# Minibinder design against a Planctomycetota sigma-70 region 4 protein

The target is an RNA polymerase sigma-70 region 4 domain-containing protein from Planctomycetota.

Target sequence: MNKIREDSSEAALKIKNEYRNRVDLLRSRLCMLSGEYKLLMTMYWENGISLRQISRLTGISRVRITRRIHKLTARLMDGKYITCLRNRSRFTKREMDIAKDYFLLGISMREIAEKQEWSYYQVRKTLLKIQRLLEPVISESTASKLDDYKN

Starting binder sequence: MDEKEKKAEEIENKLLPLVLAVLALAKAVSSSKKASKEVKKDLKEAIKILMKAVEQMKKEVDPDDKFAKRVLERLKEILEDLLEKL

All structures and binding outcomes here are computed predictions, and none is measured.

## E5W

For the binder carrying E5W, predicted association with the target is on par with the baseline, meaning the best design so far. Neither glutamate nor tryptophan at this helix 1 position makes a steady target contact, so the large ring apparently has nothing to settle against. The starting design remains the baseline.

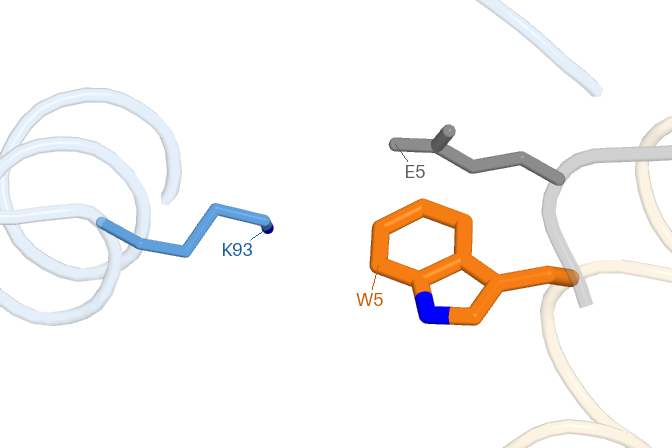
E5W near target K93, with the old side chain in gray, the new one in orange and target residues in blue. In every panel, a dashed line is a polar contact in that particular model; some don't hold up in repeat predictions, and the text doesn't count them.

## E12L + R74I

Following E12L + R74I, predicted binding is greatly reduced. In the baseline, binder E12 on helix 1 lies against target S34 and forms a salt bridge with target K38, while binder R74 on helix 3 rests on target L57. The candidate cannot be placed reliably on the target. Leucine cannot form the salt bridge, a plausible cost, although either swap could be responsible.

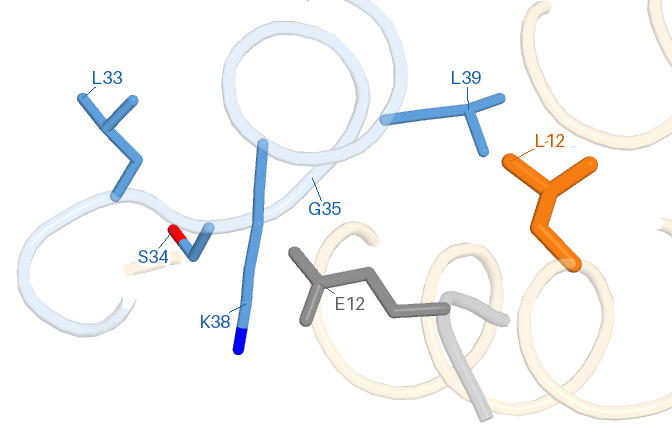
E12L overlaid on the earlier design's pose, beside target L33, S34, G35, K38 and L39.

## E12G + R74I

The expected consequence of E12G + R74I for complex formation is a loss, and the binding geometry is again uncertain. Glycine removes the side chain that pairs with target K38 and tends to destabilize helices. Both this candidate and the previous one lose binder E12 and carry R74I, so the effects remain entangled. Neither is kept.

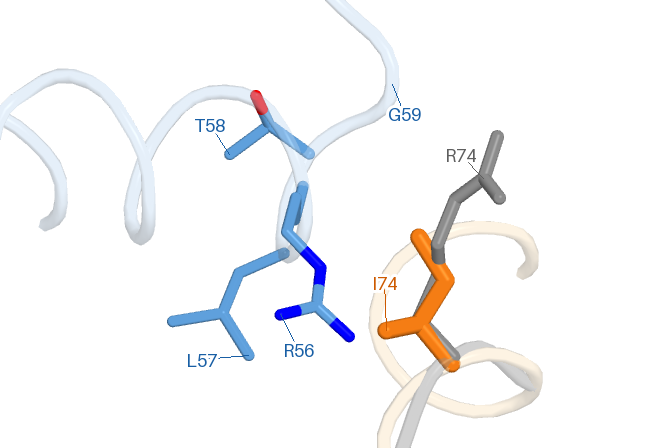
R74I beside target R56, L57, T58 and G59.

## E5L + L75F

The modelled interface for E5L + L75F is likely worse than the baseline's. Binder E5 has no steady partner, and binder L75 on helix 3 only grazes target L57. No dependable arrangement emerges for the new complex. Since position 5 tolerates tryptophan, crowding by F75 is the more natural suspect, but that is an inference.

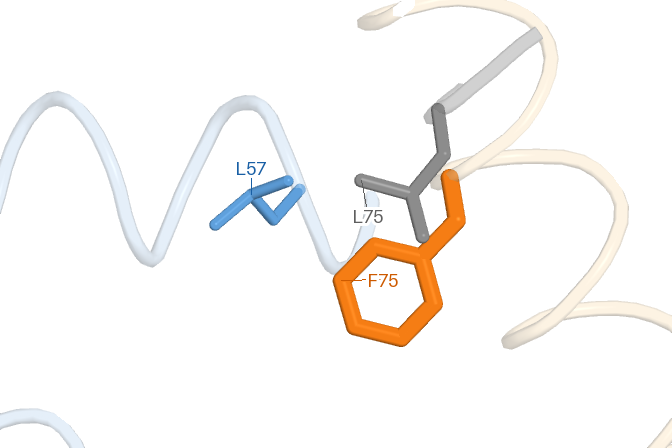
L75F overlaid on the earlier design's pose, next to target L57.

## A8E + R74N

The model suggests that A8E + R74N leaves affinity higher than before. On helix 1, binder A8 only brushes the target loop at S34 and G35, whereas E8 lies against both and hydrogen bonds to S34. On helix 3, binder N74 keeps the arginine's contact with target L57 and adds hydrogen bonds to the backbone of target R56 and L57. Binder L23 and L75 also settle against target L57.

Both new side chains seem well matched to nearby polar groups, though their contributions cannot be separated. This candidate becomes the baseline.

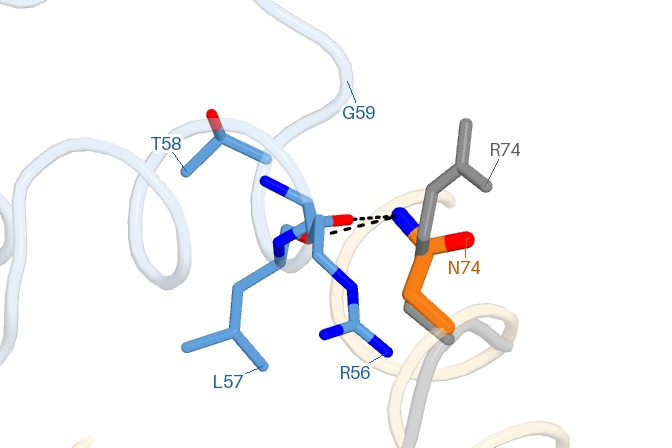
R74N beside target R56, L57, T58 and G59.

## F67H + V71F

With F67H + V71F, predicted association is strongly disfavored relative to the baseline. On helix 3, binder F67 sits against target E36, L39 and T58, and binder V71 against target T58. The candidate has no trustworthy placement. Histidine makes a nonpolar contact more polar while phenylalanine adds bulk one turn away, and either could disrupt the fit.

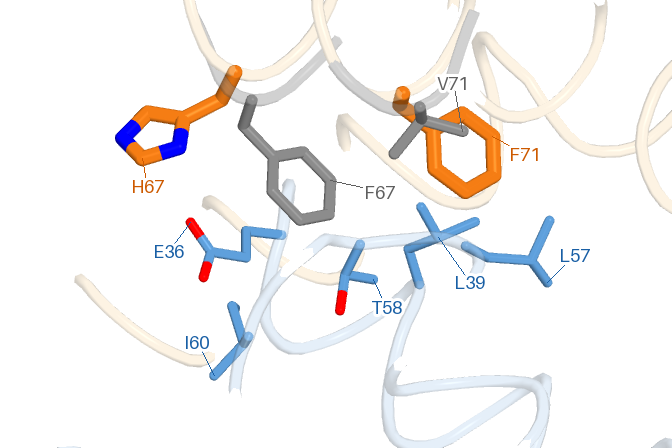
F67H + V71F overlaid on the earlier design's pose, with target E36, L39, L57, T58 and I60.

## L16W

Following L16W, modelled binding drops sharply. Binder L16 on helix 1 nestles against L39 and T42 of a target helix, and with tryptophan there the complex is no longer confidently predicted. This single swap suggests that the site has too little room for a large, rigid ring system.

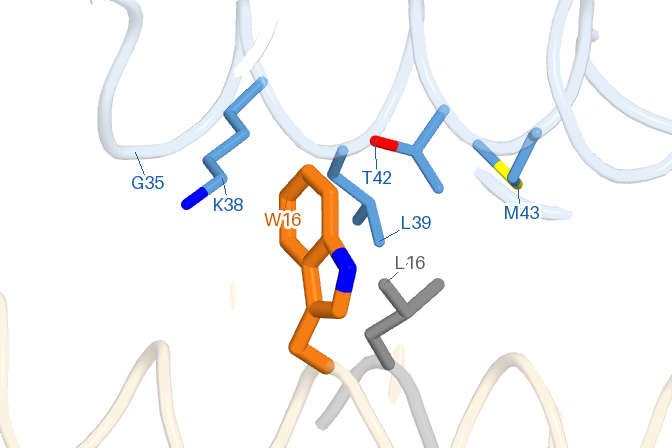
L16W among target G35, K38, L39, T42 and M43.

## F67Y

F67Y brings a large predicted loss in complex formation. Tyrosine adds only a hydroxyl to the binder ring that meets target E36, L39 and T58, yet the binder's position becomes uncertain. The hydroxyl may lack room, or may be buried without a suitable hydrogen-bond partner. The baseline keeps F67.

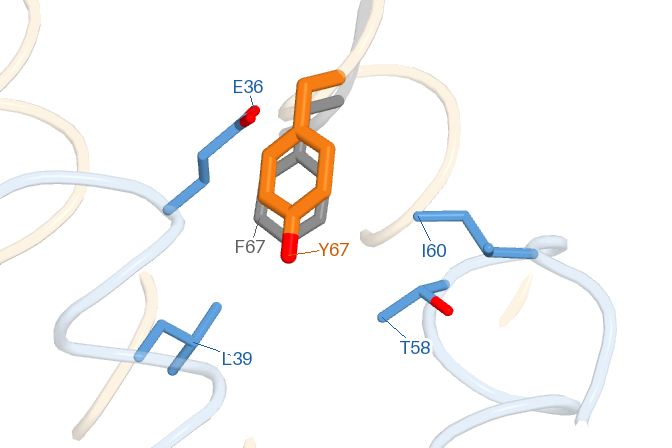
F67Y among target E36, L39, T58 and I60.

## E12Q + L23K

The predicted interface for E12Q + L23K is likely poorer than the baseline's. Binder E12 touches target S34, hydrogen bonds to the backbone of target G35 and pairs with target K38, while the neutral Q12 merely rests on G35. Farther along helix 1, binder K23 keeps the leucine's contact with target I49 but loses target L57. Both the missing salt bridge and a new charge beside a hydrophobic patch could contribute.

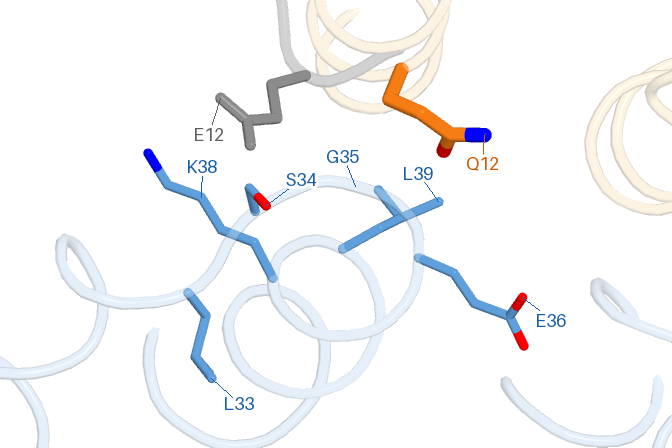
E12Q beside target L33, S34, G35, E36, K38 and L39.

## L20R

The model suggests that L20R lowers affinity. Binder R20 on helix 1 keeps the leucine's contact with target N47 and adds a hydrogen bond to it. Elsewhere, binder V19 meets target M43 and binder R70 bonds to the backbone of target T58, but binder E8 no longer lies against target S34 and G35. The longer side chain may shift the binder, gaining hydrogen bonds at the expense of the fit at that loop.

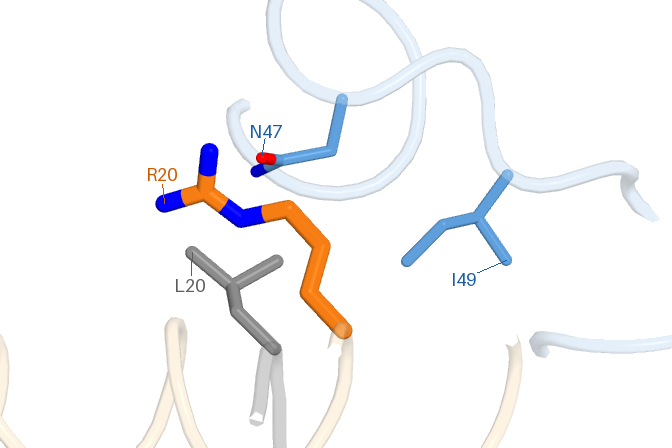
L20R next to target N47 and I49.

## K4Y + L23I

For the binder carrying K4Y + L23I, predicted association is disfavored relative to the baseline. Binder Y4 removes a like-charge approach to target K115 but finds no steady partner. Binder I23 touches target I49 and, unlike leucine, misses target L57. Binder E8 also loses its snug fit with target S34, and binder E12 its salt bridge with target K38. Those losses may outweigh any relief from repulsion.

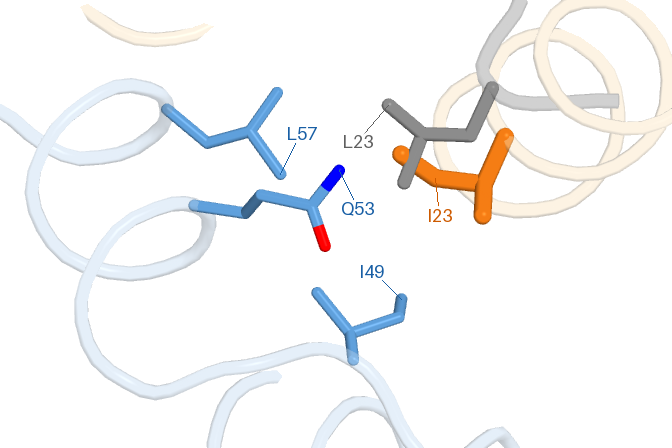
L23I near target I49, Q53 and L57.

## L16V + L20Q

Following L16V + L20Q, predicted binding is much reduced. Binder V16 still reaches target L39 and T42, and binder Q20 keeps the contact with target N47 while adding a hydrogen bond. Binder V19 gains target M43, and binder E8 slips away from target G35. These modest changes do not explain so large a drop. As with L20R, a hydrogen bond to target N47 brings no overall benefit.

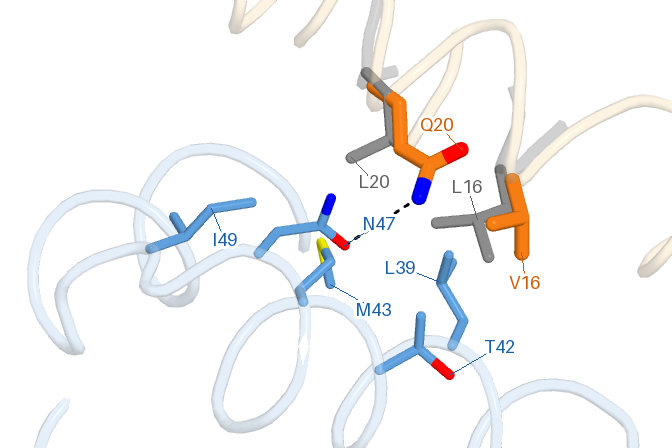
L16V + L20Q with target L39, T42, M43, N47 and I49.

## E5L + L23A

For E5L + L23A, the computed effect on complex formation is a loss. In the current baseline, binder E5 forms a salt bridge with target K93, though it also sits near the like charge of target D97; leucine engages neither. Binder A23 retains target L57 but loses target I49, probably because it is too short.

Binder V19 gains target M43, but the bridge from binder E12 to target K38 breaks, and binder F67 and R70 no longer lean on target T58. The loosening appears to involve both binder helices.

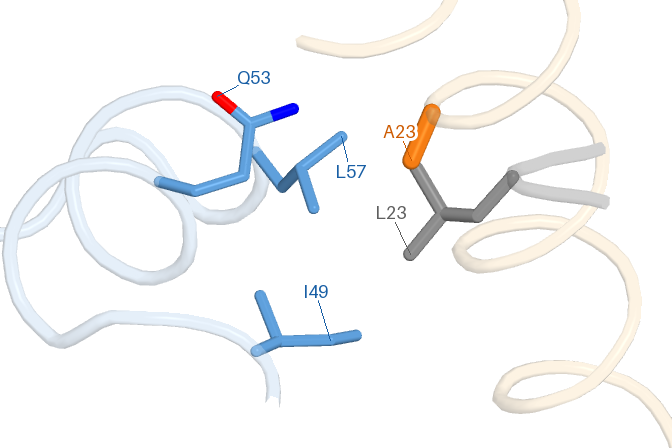
L23A near target I49, Q53 and L57.

## E12S + F67I

The modelled interface for E12S + F67I is likely worse than the baseline's. Binder S12 only skims target G35, K38 and L39, without the glutamate's salt bridge or backbone hydrogen bond. Binder I67 keeps target E36 and gains I60, but gives up L39 and T58. Binder E8 loses its hold on target S34, while binder K4 moves away from target K115. Both smaller side chains seem to lack the reach of the originals.

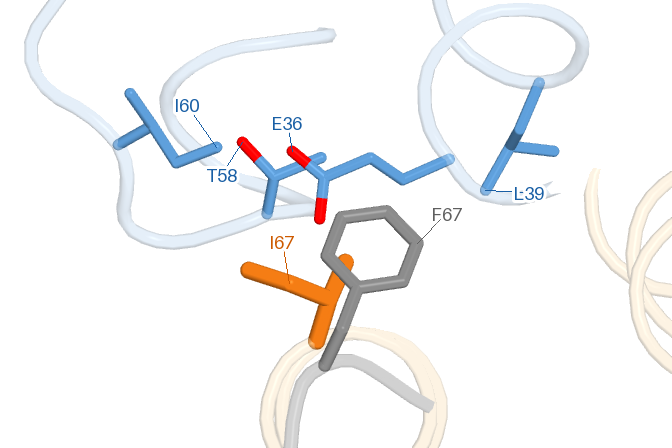
F67I among target E36, L39, T58 and I60.

## F67M

The model suggests that F67M leaves affinity lower than before. Binder M67 keeps the contact with target E36 but not those with L39 and T58, and binder E12 loses its salt bridge with target K38. Hydrophobicity alone appears insufficient here: a flexible chain does not span the site as the flat phenyl ring does.

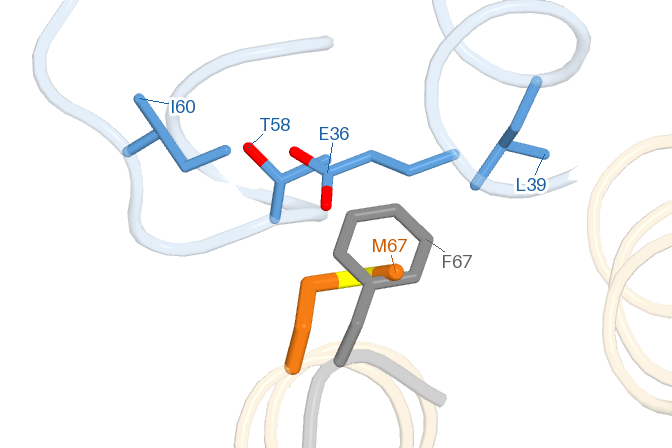
F67M among target E36, L39, T58 and I60.

## L15I + L23V

With L15I + L23V, predicted association is favored over the baseline. Binder I15, like the leucine before it, only grazes target L39. Binder V23 keeps target I49 and lets go of L57. Along helix 1, binder I11 gains target L39, binder E12 closes on target G35 and binder V19 meets target M43. On helix 3, binder V71 eases off target T58 and binder L75 off target L57.

Helix 1 may be seating more closely, although neither swap can be credited alone. Both are carried into the new baseline.

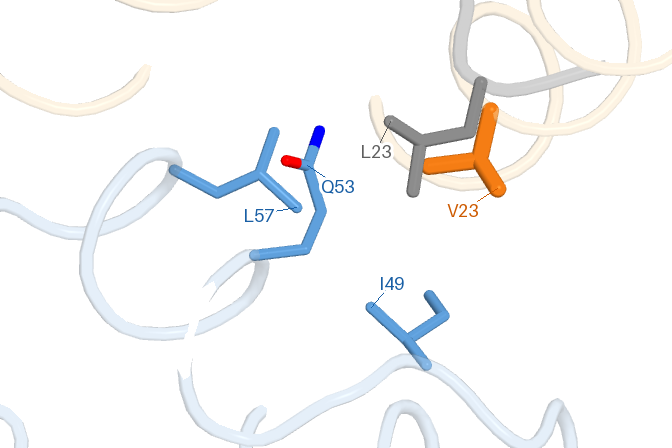
L23V near target I49, Q53 and L57.

## V71W

Following V71W, predicted binding is severely reduced. Binder V71 now makes only glancing contact with target L57 and T58, and the tryptophan version cannot be positioned with confidence. A light contact evidently need not mean spare room. Crowding would account for this result and could also contribute in the earlier candidate containing V71F.

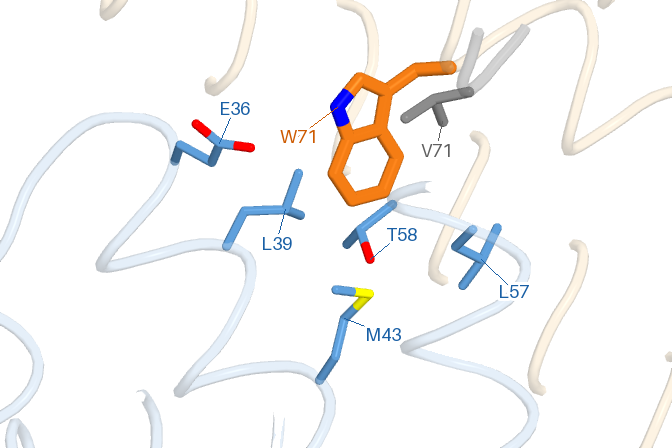
V71W among target E36, L39, M43, L57 and T58.

## I15M + L16Y

I15M + L16Y carries a large predicted penalty for complex formation. Binder M15 remains marginal against target L39, and binder Y16 still touches target L39 and T42. The contact between binder I11 and target L39 disappears, which hardly explains the size of the drop. Given L16W, a poorly fitting ring at position 16 is plausible, but I15M may contribute too.

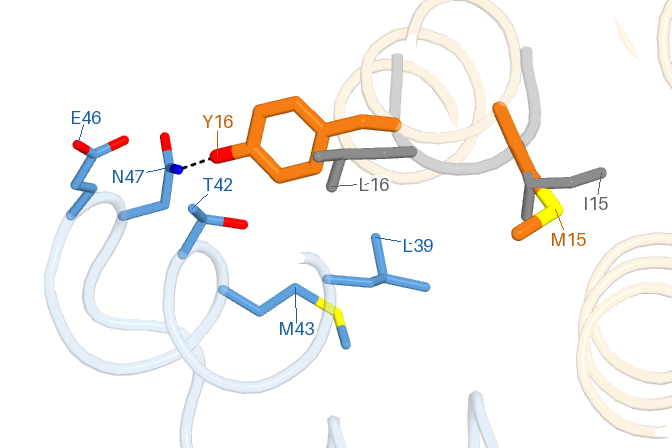
I15M + L16Y with target L39, T42, M43, E46 and N47.

## V19A

The modelled interface for V19A is likely better than the baseline's. Binder V19 on helix 1 presses against target M43 and L57, whereas alanine only brushes M43. Its neighbors gain, with binder L16 reaching target M43 and binder V23 reaching target L57. The smaller side chain, which also favors a helix, probably lets the surfaces close together. V19A is kept.

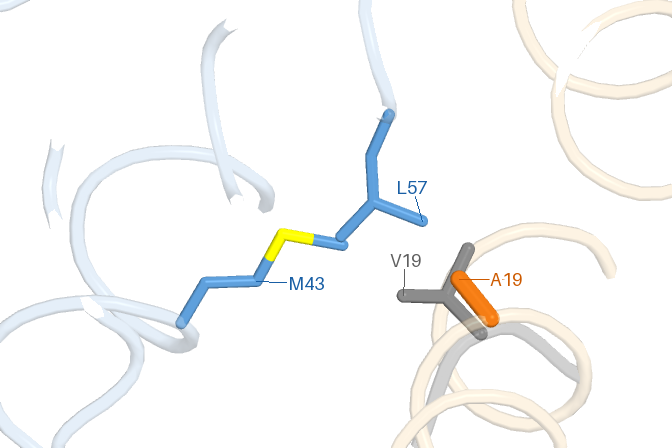
V19A next to target M43 and L57.

## The best design and what the target wants

The best design combines A8E, L15I, V19A, L23V and R74N. Its predicted binding is far better than that of the starting design, and its interface is modelled with confidence.

Final binder sequence: MDEKEKKEEEIENKILPLALAVVALAKAVSSSKKASKEVKKDLKEAIKILMKAVEQMKKEVDPDDKFAKRVLENLKEILEDLLEKL

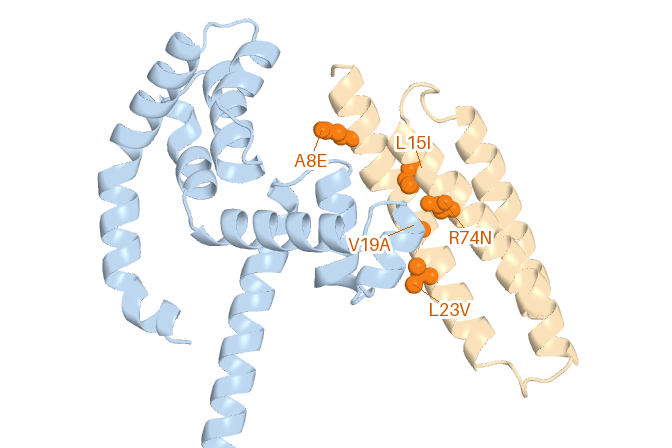
The final complex, with the target in pale blue, the binder in pale orange and side chains that differ from the start as orange spheres.

The predictions favor a closely fitted hydrophobic center. It calls for leucine at binder position 16, against target L39, T42 and M43, and phenylalanine at 67, against target E36, L39, T58 and I60. Binder I11 adds contact with target G35 and L39, and binder L20 covers target N47. Small side chains suit the space between: alanine at 19 and valine at 71. Valine at 23, introduced together with I15, meets target I49 and L57.

Around this center, the predictions favor well-placed polar groups. Binder E8 hydrogen bonds to target S34, and binder E12 bonds to the backbone of target G35 and pairs with target K38. On helix 3, binder R70 and N74 bond to the target backbone from R56 to T58. Binder I78 rests on target R56 and L57, and binder D81 forms a salt bridge with R56, though neither position is varied here.

The predictions argue against large aromatics at binder positions 16 and 71, and against replacing F67, even with tyrosine. They also discourage trading L20 for a polar side chain to gain a hydrogen bond. Every candidate that replaces E12 fares worse, always alongside another swap, so keeping that glutamate is the cautious choice.